# Nanobody variants against a Mesorhizobium MmgE/PrpD family protein

The target is an MmgE/PrpD family protein from an unclassified Mesorhizobium, and the sequence used here may be one domain of it.

Target sequence: MIKYHPVRLNELIDHYMETRSPHRSPVSVAAATRAILTVMPDCAVESPQLSNMIARSAVKHGHAVSFDLMTA

The binder is a 117-residue nanobody (VHH), starting from: EVQLVESGGGLVQPGGSLTLSCAASGFTVSDYIMAWYRQAPGKKRELVAFILPDGIRYYMDSVKGRFTISRDNAKNSVYLQMNSLRAEDTAVYYCAAYYGPGRRDSWGQGTLVTVSS

Here is the predicted structure of the unmutated complex.
Amino acid sequence: MIKYHPVRLNELIDHYMETRSPHRSPVSVAAATRAILTVMPDCAVESPQLSNMIARSAVKHGHAVSFDLMTA
Amino acid sequence: EVQLVESGGGLVQPGGSLTLSCAASGFTVSDYIMAWYRQAPGKKRELVAFILPDGIRYYMDSVKGRFTISRDNAKNSVYLQMNSLRAEDTAVYYCAAYYGPGRRDSWGQGTLVTVSS
Repeated sequence: MIKYHPVRLNELIDHYMETRSPHRSPVSVAAATRAILTVMPDCAVESPQLSNMIARSAVKHGHAVSFDLMTA
Repeated sequence: EVQLVESGGGLVQPGGSLTLSCAASGFTVSDYIMAWYRQAPGKKRELVAFILPDGIRYYMDSVKGRFTISRDNAKNSVYLQMNSLRAEDTAVYYCAAYYGPGRRDSWGQGTLVTVSS
């Protein structure tokens, strides 16, 4: 059974970035991850790789990026 | 055990250059998003630059054209080349590794850069 395709994941992430207003606020990787997993709950891509794909697309679309890192 | 150790900070005059190093152990730097942050006294810690596993780089607007982030996989290290330094670049600089949402990120202890006449 085929539920999704890796090309579909990249297209979904790119679409997410295309529908957001550039230059208003940084794209939160955590929020984008939640949005992507809501649409594609069976996503097999591990968290570090998904974060890389999200950050790459955000940069490609001219967005600043927020990693939501906890300060020490 | 994961460690990030920054070095290369110091006192430099305006217009000068410094290279910061971040030596990592306990993980492979090319597998994760690696970033430099800085924090000036009394200010919030801010993102300076990051490098993705595939090598795409990002810089905050105020450092574009002056700073370069790079990675040496053989030494498992990340660098920040800082040129044309200004007084407003004075801060403690931190190396960070981002593992994804819901995981505790790694931070170094920081290295102080002072730009003063």

Numbering is sequential along each chain and follows no antibody scheme. The site on the target combines helical residues, including V29, T33, P48, S51, N52, R56 and V59, with a mostly hydrophobic loop stretch from A64 to M70. All structures and binding outcomes here come from computation, and none has been measured.

In the starting model, binder Y32 and I33 of CDR1 lie against target P48, N52 and F67. CDR2 covers the target helix around R56 and part of the loop, while CDR3 reaches target V29, T33, S51, F67 and L69. Each trial makes one mutation in the baseline, meaning the best design so far.

## CDR3 and CDR2 across the site

Trial 1 mutates R to G at position 104, and the predicted verdict is neutral for binding. Neither residue holds a steady contact with the target, which probably explains why the side chain can go. Elsewhere, binder R103 meets target S47 and binder R45 leaves target T71. The starting design remains the baseline.

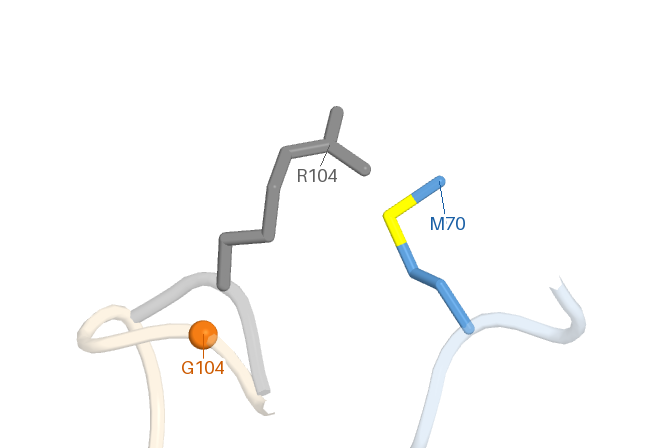
R to G at position 104 is shown with target M70, with the old side chain in gray, the new one in orange and target residues in blue. Throughout, dashed lines are the polar contacts of just the one model drawn; a bond that most other predictions lack is treated as absent in the text.

Swapped into the baseline in trial 2, L to A at position 52 does not appreciably alter predicted binding. Leucine rests on target A55 and R56, whereas alanine only grazes target N52. Binder F50 picks up contact with target A55, which may make up for the smaller side chain. The mutation is not kept.

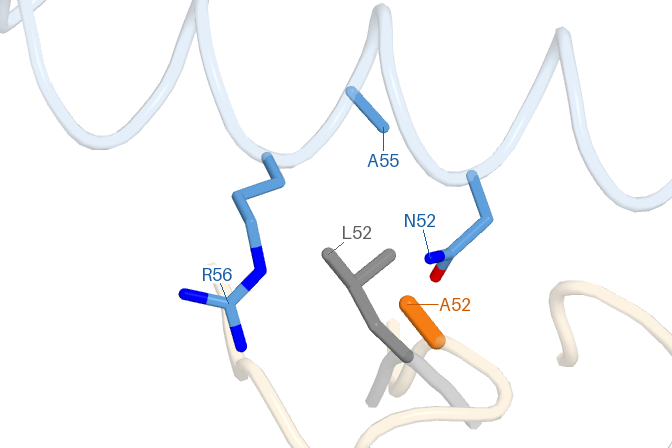
L to A at position 52 is shown with target N52, A55 and R56.

Trial 3 changes Y to F at position 98, and the computed outcome for binding is a decline. Tyrosine lies against target V29, S51, F67 and L69, but with phenylalanine the binder cannot be placed reliably. The two rings differ only by a hydroxyl, so that group appears to matter, although the baseline contacts do not show why.

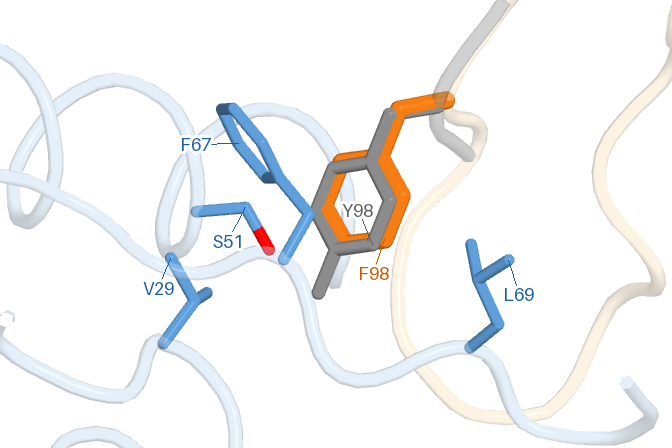
Y to F at position 98 is shown with target V29, S51, F67 and L69.

## CDR3 along the target loop

In trial 4, predicted affinity following D to N at position 105 turns out higher. Aspartate leans on target L69, while asparagine forms a hydrogen bond to the backbone of target D68. The amide can donate a hydrogen bond and removes a negative charge near an acidic residue, and either effect may help. Binder R45 loses contact with target T71, as does binder Y98 with target L69. This variant becomes the baseline.

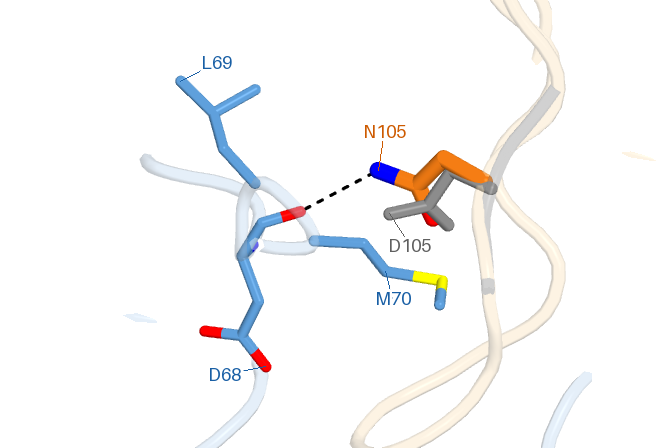
D to N at position 105 is shown with target D68, L69 and M70.

The trial 5 sequence, containing R to P at position 104, is predicted to bind more loosely. Arginine only brushes target M70. Proline settles against target A72, and binder I33 loses its contact with target N52. Since glycine is tolerated here in trial 1, the cost more likely comes from proline's restricted backbone than from the missing arginine.

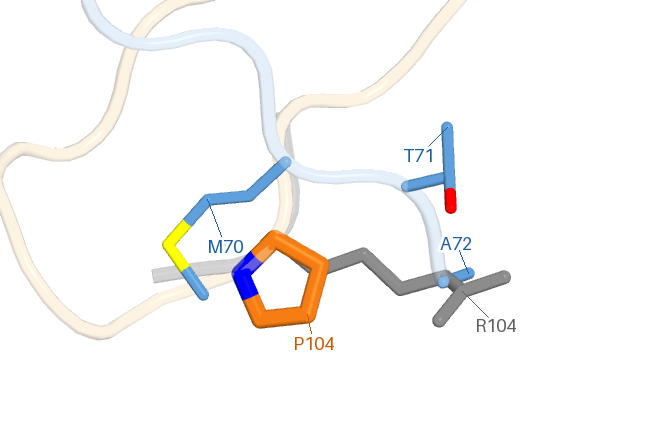
R to P at position 104 is shown with target M70, T71 and A72.

## The aromatic residues around target F67

In trial 6, the binder bearing Y to G at position 98 is predicted to engage the target far less tightly than the baseline does. Tyrosine spans target V29 and F67, linking a helix to the loop. Glycine has no side chain to fill that space, and the variant yields no dependable bound structure.

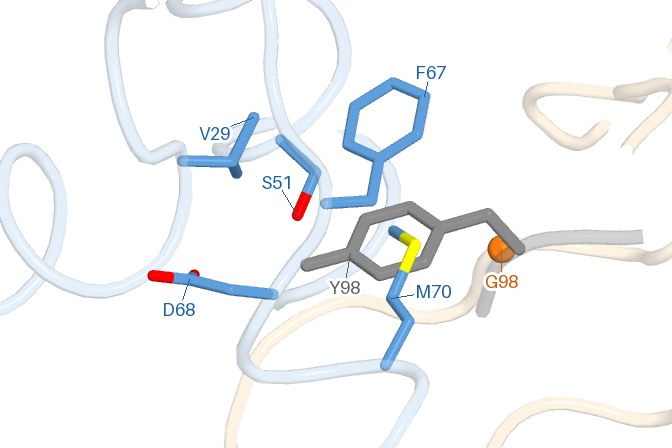
Y to G at position 98 is shown with target V29, S51, F67, D68 and M70.

Trial 7 mutates F to M at position 50, and the computed verdict is strongly destabilizing for binding. Phenylalanine sits in a hydrophobic patch made of target V59, V65 and F67. With methionine, the binder's placement is uncertain. A flexible nonpolar chain seems a poor substitute for a broad, rigid ring here.

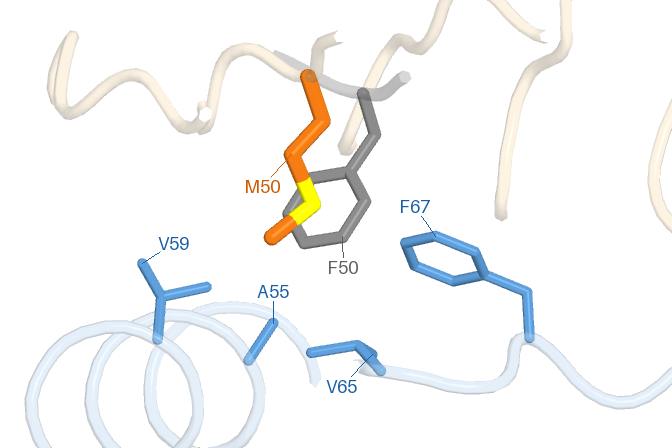
F to M at position 50 is shown with target A55, V59, V65 and F67.

## The middle of CDR3

Introduced into the baseline in trial 8, P to E at position 101 leaves predicted binding about the same. Glutamate keeps proline's contacts with target A30 and T33, and its backbone adds hydrogen bonds to target S47 and S51. Those bonds may be offset by lost rigidity or by the cost of partly burying a charge. Proline stays.

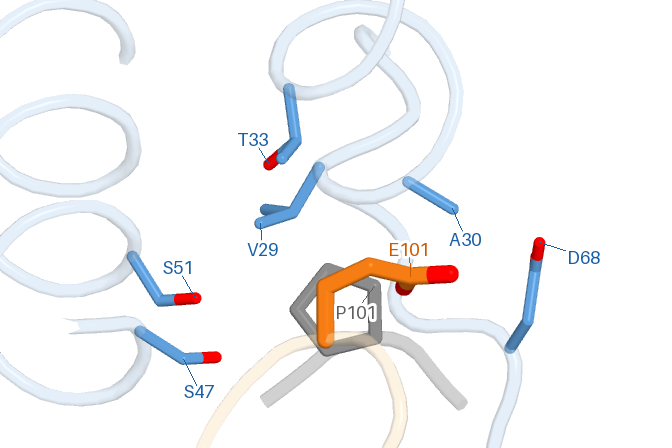
P to E at position 101 is shown with target residues including A30, T33, S47 and S51.

Trial 9 changes R to L at position 104, and the expected outcome for binding is essentially no change. Leucine lies against target M70 and T71, where arginine only skims M70. The added contact brings no clear benefit, suggesting that this position is peripheral, and the baseline keeps arginine.

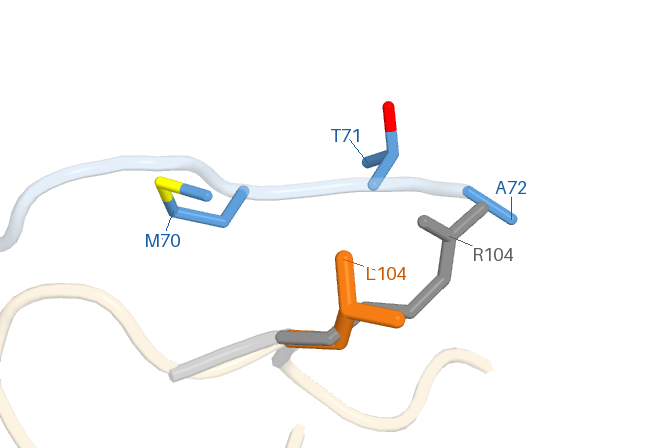
R to L at position 104 is shown with target M70, T71 and A72.

## CDR2 against the helix and loop

In trial 10, modelled affinity following D to P at position 54 turns out lower. Aspartate forms a salt bridge with target R56, while proline makes no lasting contact. Binder N105 gains a contact with target L69, but this does not rescue the variant. The lost charge pair is the likely cause, though proline could also strain the CDR2 turn.

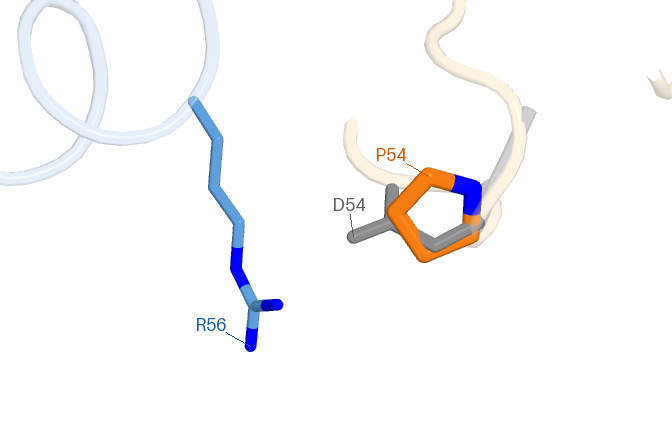
D to P at position 54 is shown with target R56.

The trial 11 sequence, containing F to V at position 50, is predicted to bind much more loosely. No trustworthy arrangement of the complex emerges. Valine is hydrophobic but short and branched, so it probably cannot cover target V59, V65 and F67 as the ring does.

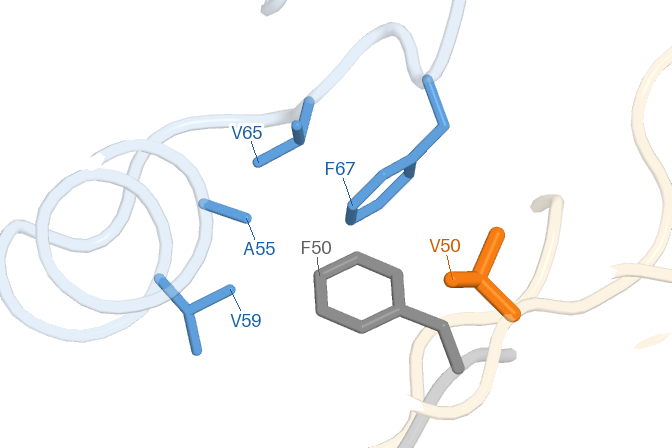
F to V at position 50 is shown with target A55, V59, V65 and F67.

## CDR1 and CDR3 beside target F67

In trial 12, the binder bearing Y to T at position 98 is expected to engage the target less tightly than the baseline does. Its position on the target is too uncertain to assign contacts. Threonine retains a hydroxyl but holds it close to the backbone, and presumably lacks the reach that lets tyrosine touch both target V29 and F67.

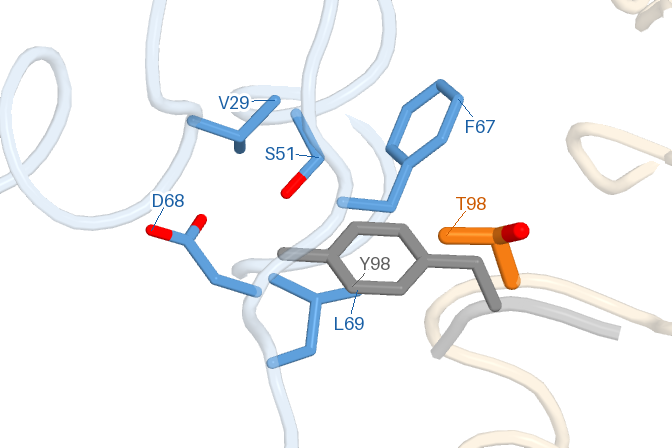
Y to T at position 98 is shown with target V29, S51, F67, D68 and L69.

Trial 13 mutates I to Y at position 33, and the predicted verdict is severely destabilizing for binding. Isoleucine fits against target N52 and F67, whereas the tyrosine variant has no convincing bound model. The larger ring may crowd this space, although a single substitution cannot separate size from shape or polarity.

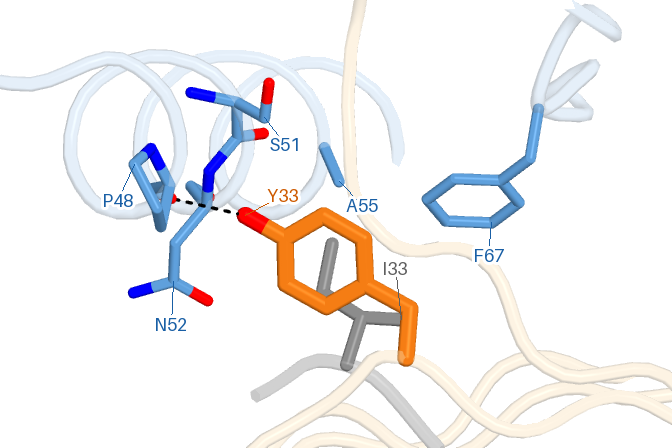
I to Y at position 33 is shown with target P48, S51, N52, A55 and F67.

Swapped into the baseline in trial 14, Y to L at position 98 impairs predicted binding. Leucine keeps the contact with target F67 but misses target V29. Binder Y99 now meets target S51 and F67, while binder P101 loses target A30 and binder W107 loses target L69. CDR3 appears to rearrange without replacing what the tyrosine supplies.

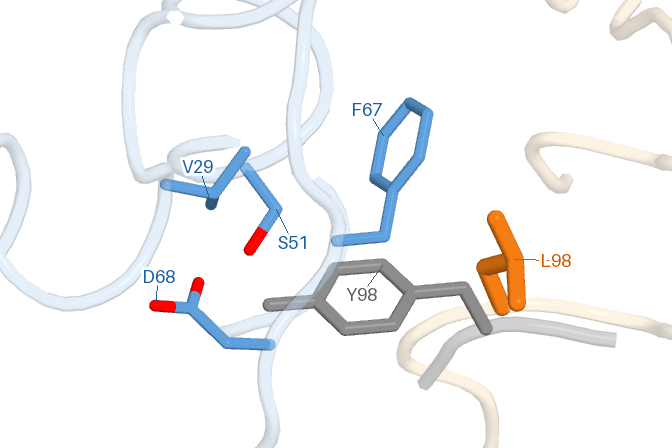
Y to L at position 98 is shown with target V29, S51, F67 and D68.

Trial 15 changes Y to P at position 98, and the modelled outcome for binding is a decline. Proline also retains target F67 and gives up target V29. Binder Y99 reaches both of them, and binder P101 again loses target A30. Covering the same residues from the neighbouring position is apparently not enough, and Y98 stays in the baseline.

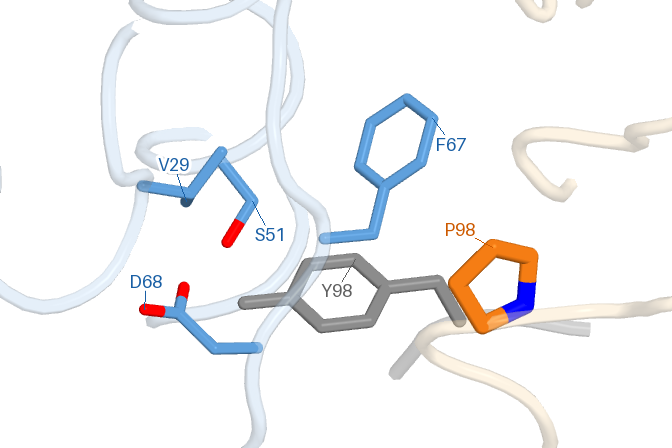
Y to P at position 98 is shown with target V29, S51, F67 and D68.

## CDR2 near target P48 and N52

In trial 16, predicted affinity following P to I at position 53 turns out higher. Proline touches only target N52. Isoleucine keeps that contact, extends to target P48 and makes a backbone hydrogen bond to target N52. Replacing proline frees a backbone NH and adds nonpolar surface, both plausible reasons for the gain. Binder I33 also gains target S51, and binder N105 gains target L69. The mutation joins N105 in the baseline.

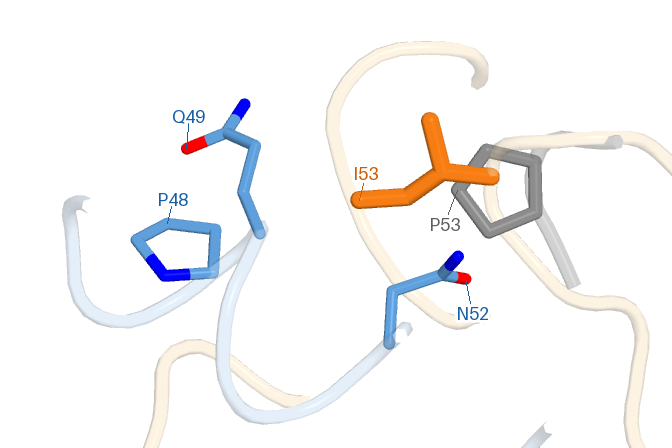
P to I at position 53 is shown with target P48, Q49 and N52.

## The target loop from V65 to M70

The trial 17 sequence, containing G to R at position 102, is predicted to bind more tightly. Glycine has no steady contact, and arginine only grazes target L37, L69 and M70, so the benefit is probably indirect. Binder Y98 gains a hydrogen bond to the backbone of target D68, and binder P101 now rests on target M70, with a hydrogen bond between their backbones. Binder Y37, N105 and W107 all lose contact with target L69. Replacing a flexible glycine may favor a CDR3 shape that pairs better with the target loop. The mutation is carried forward.

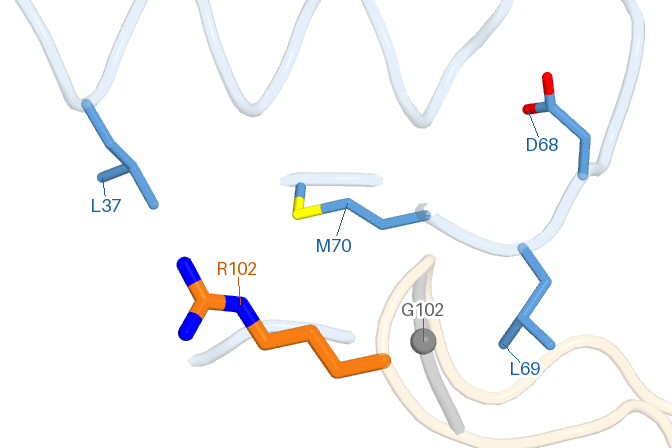
G to R at position 102 is shown with target L37, D68, L69 and M70.

In trial 18, the binder bearing F to L at position 50 is computed to engage the target far less tightly than the baseline does. Phenylalanine still covers target V59, V65 and F67, while the leucine variant cannot be positioned with any certainty. As with methionine and valine, hydrophobicity alone seems insufficient without the ring's size and flat shape.

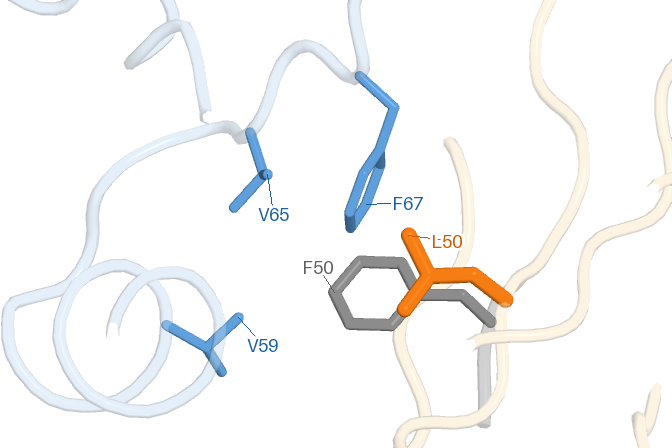
F to L at position 50 is shown with target V59, V65 and F67.

## The whole interface

The best design is the trial 17 variant, which combines P to I at position 53, G to R at position 102 and D to N at position 105. Its predicted binding is far better than that of the start, and its interface is modelled with confidence.

Final sequence: EVQLVESGGGLVQPGGSLTLSCAASGFTVSDYIMAWYRQAPGKKRELVAFILIDGIRYYMDSVKGRFTISRDNAKNSVYLQMNSLRAEDTAVYYCAAYYGPRRRNSWGQGTLVTVSS

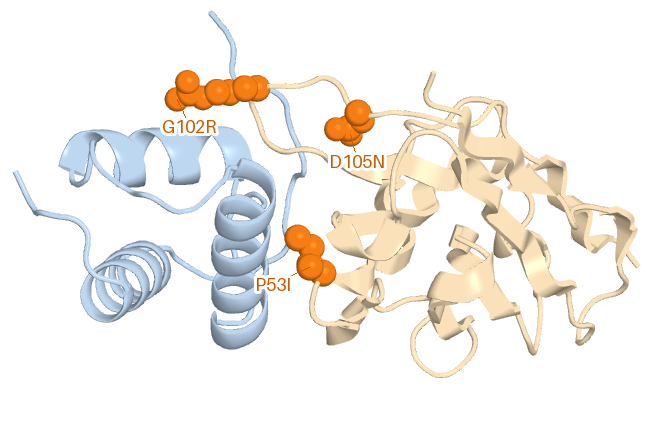
The final complex is shown with the target in pale blue, the binder in pale orange and the side chains that differ from the start as orange spheres.

The predictions favor a binder that surrounds target F67 with F50, Y98 and I33. Position 50 prefers its aromatic ring over every aliphatic or sulfur-containing replacement tried. Position 98 prefers tyrosine, which in the final model spans target V29 and F67 and hydrogen bonds to the backbone of target D68. Position 33 does much better with isoleucine than with the bulkier tyrosine.

Around this core, they favor isoleucine at binder position 53 against target P48 and N52, and aspartate at 54 to pair with target R56. In CDR3, they favor asparagine over aspartate at 105 and arginine over glycine at 102. Neither is a main contact in the final model, so they may act through loop shape or local charge. Binder positions 52, 101 and 104 are more permissive, accepting alanine, glutamate, and glycine or leucine respectively, without a clear gain.

The mutations to avoid, on these predictions, are methionine, valine or leucine at binder position 50, tyrosine at 33, proline at 54 or 104, and every tested replacement of Y98, including one as conservative as phenylalanine.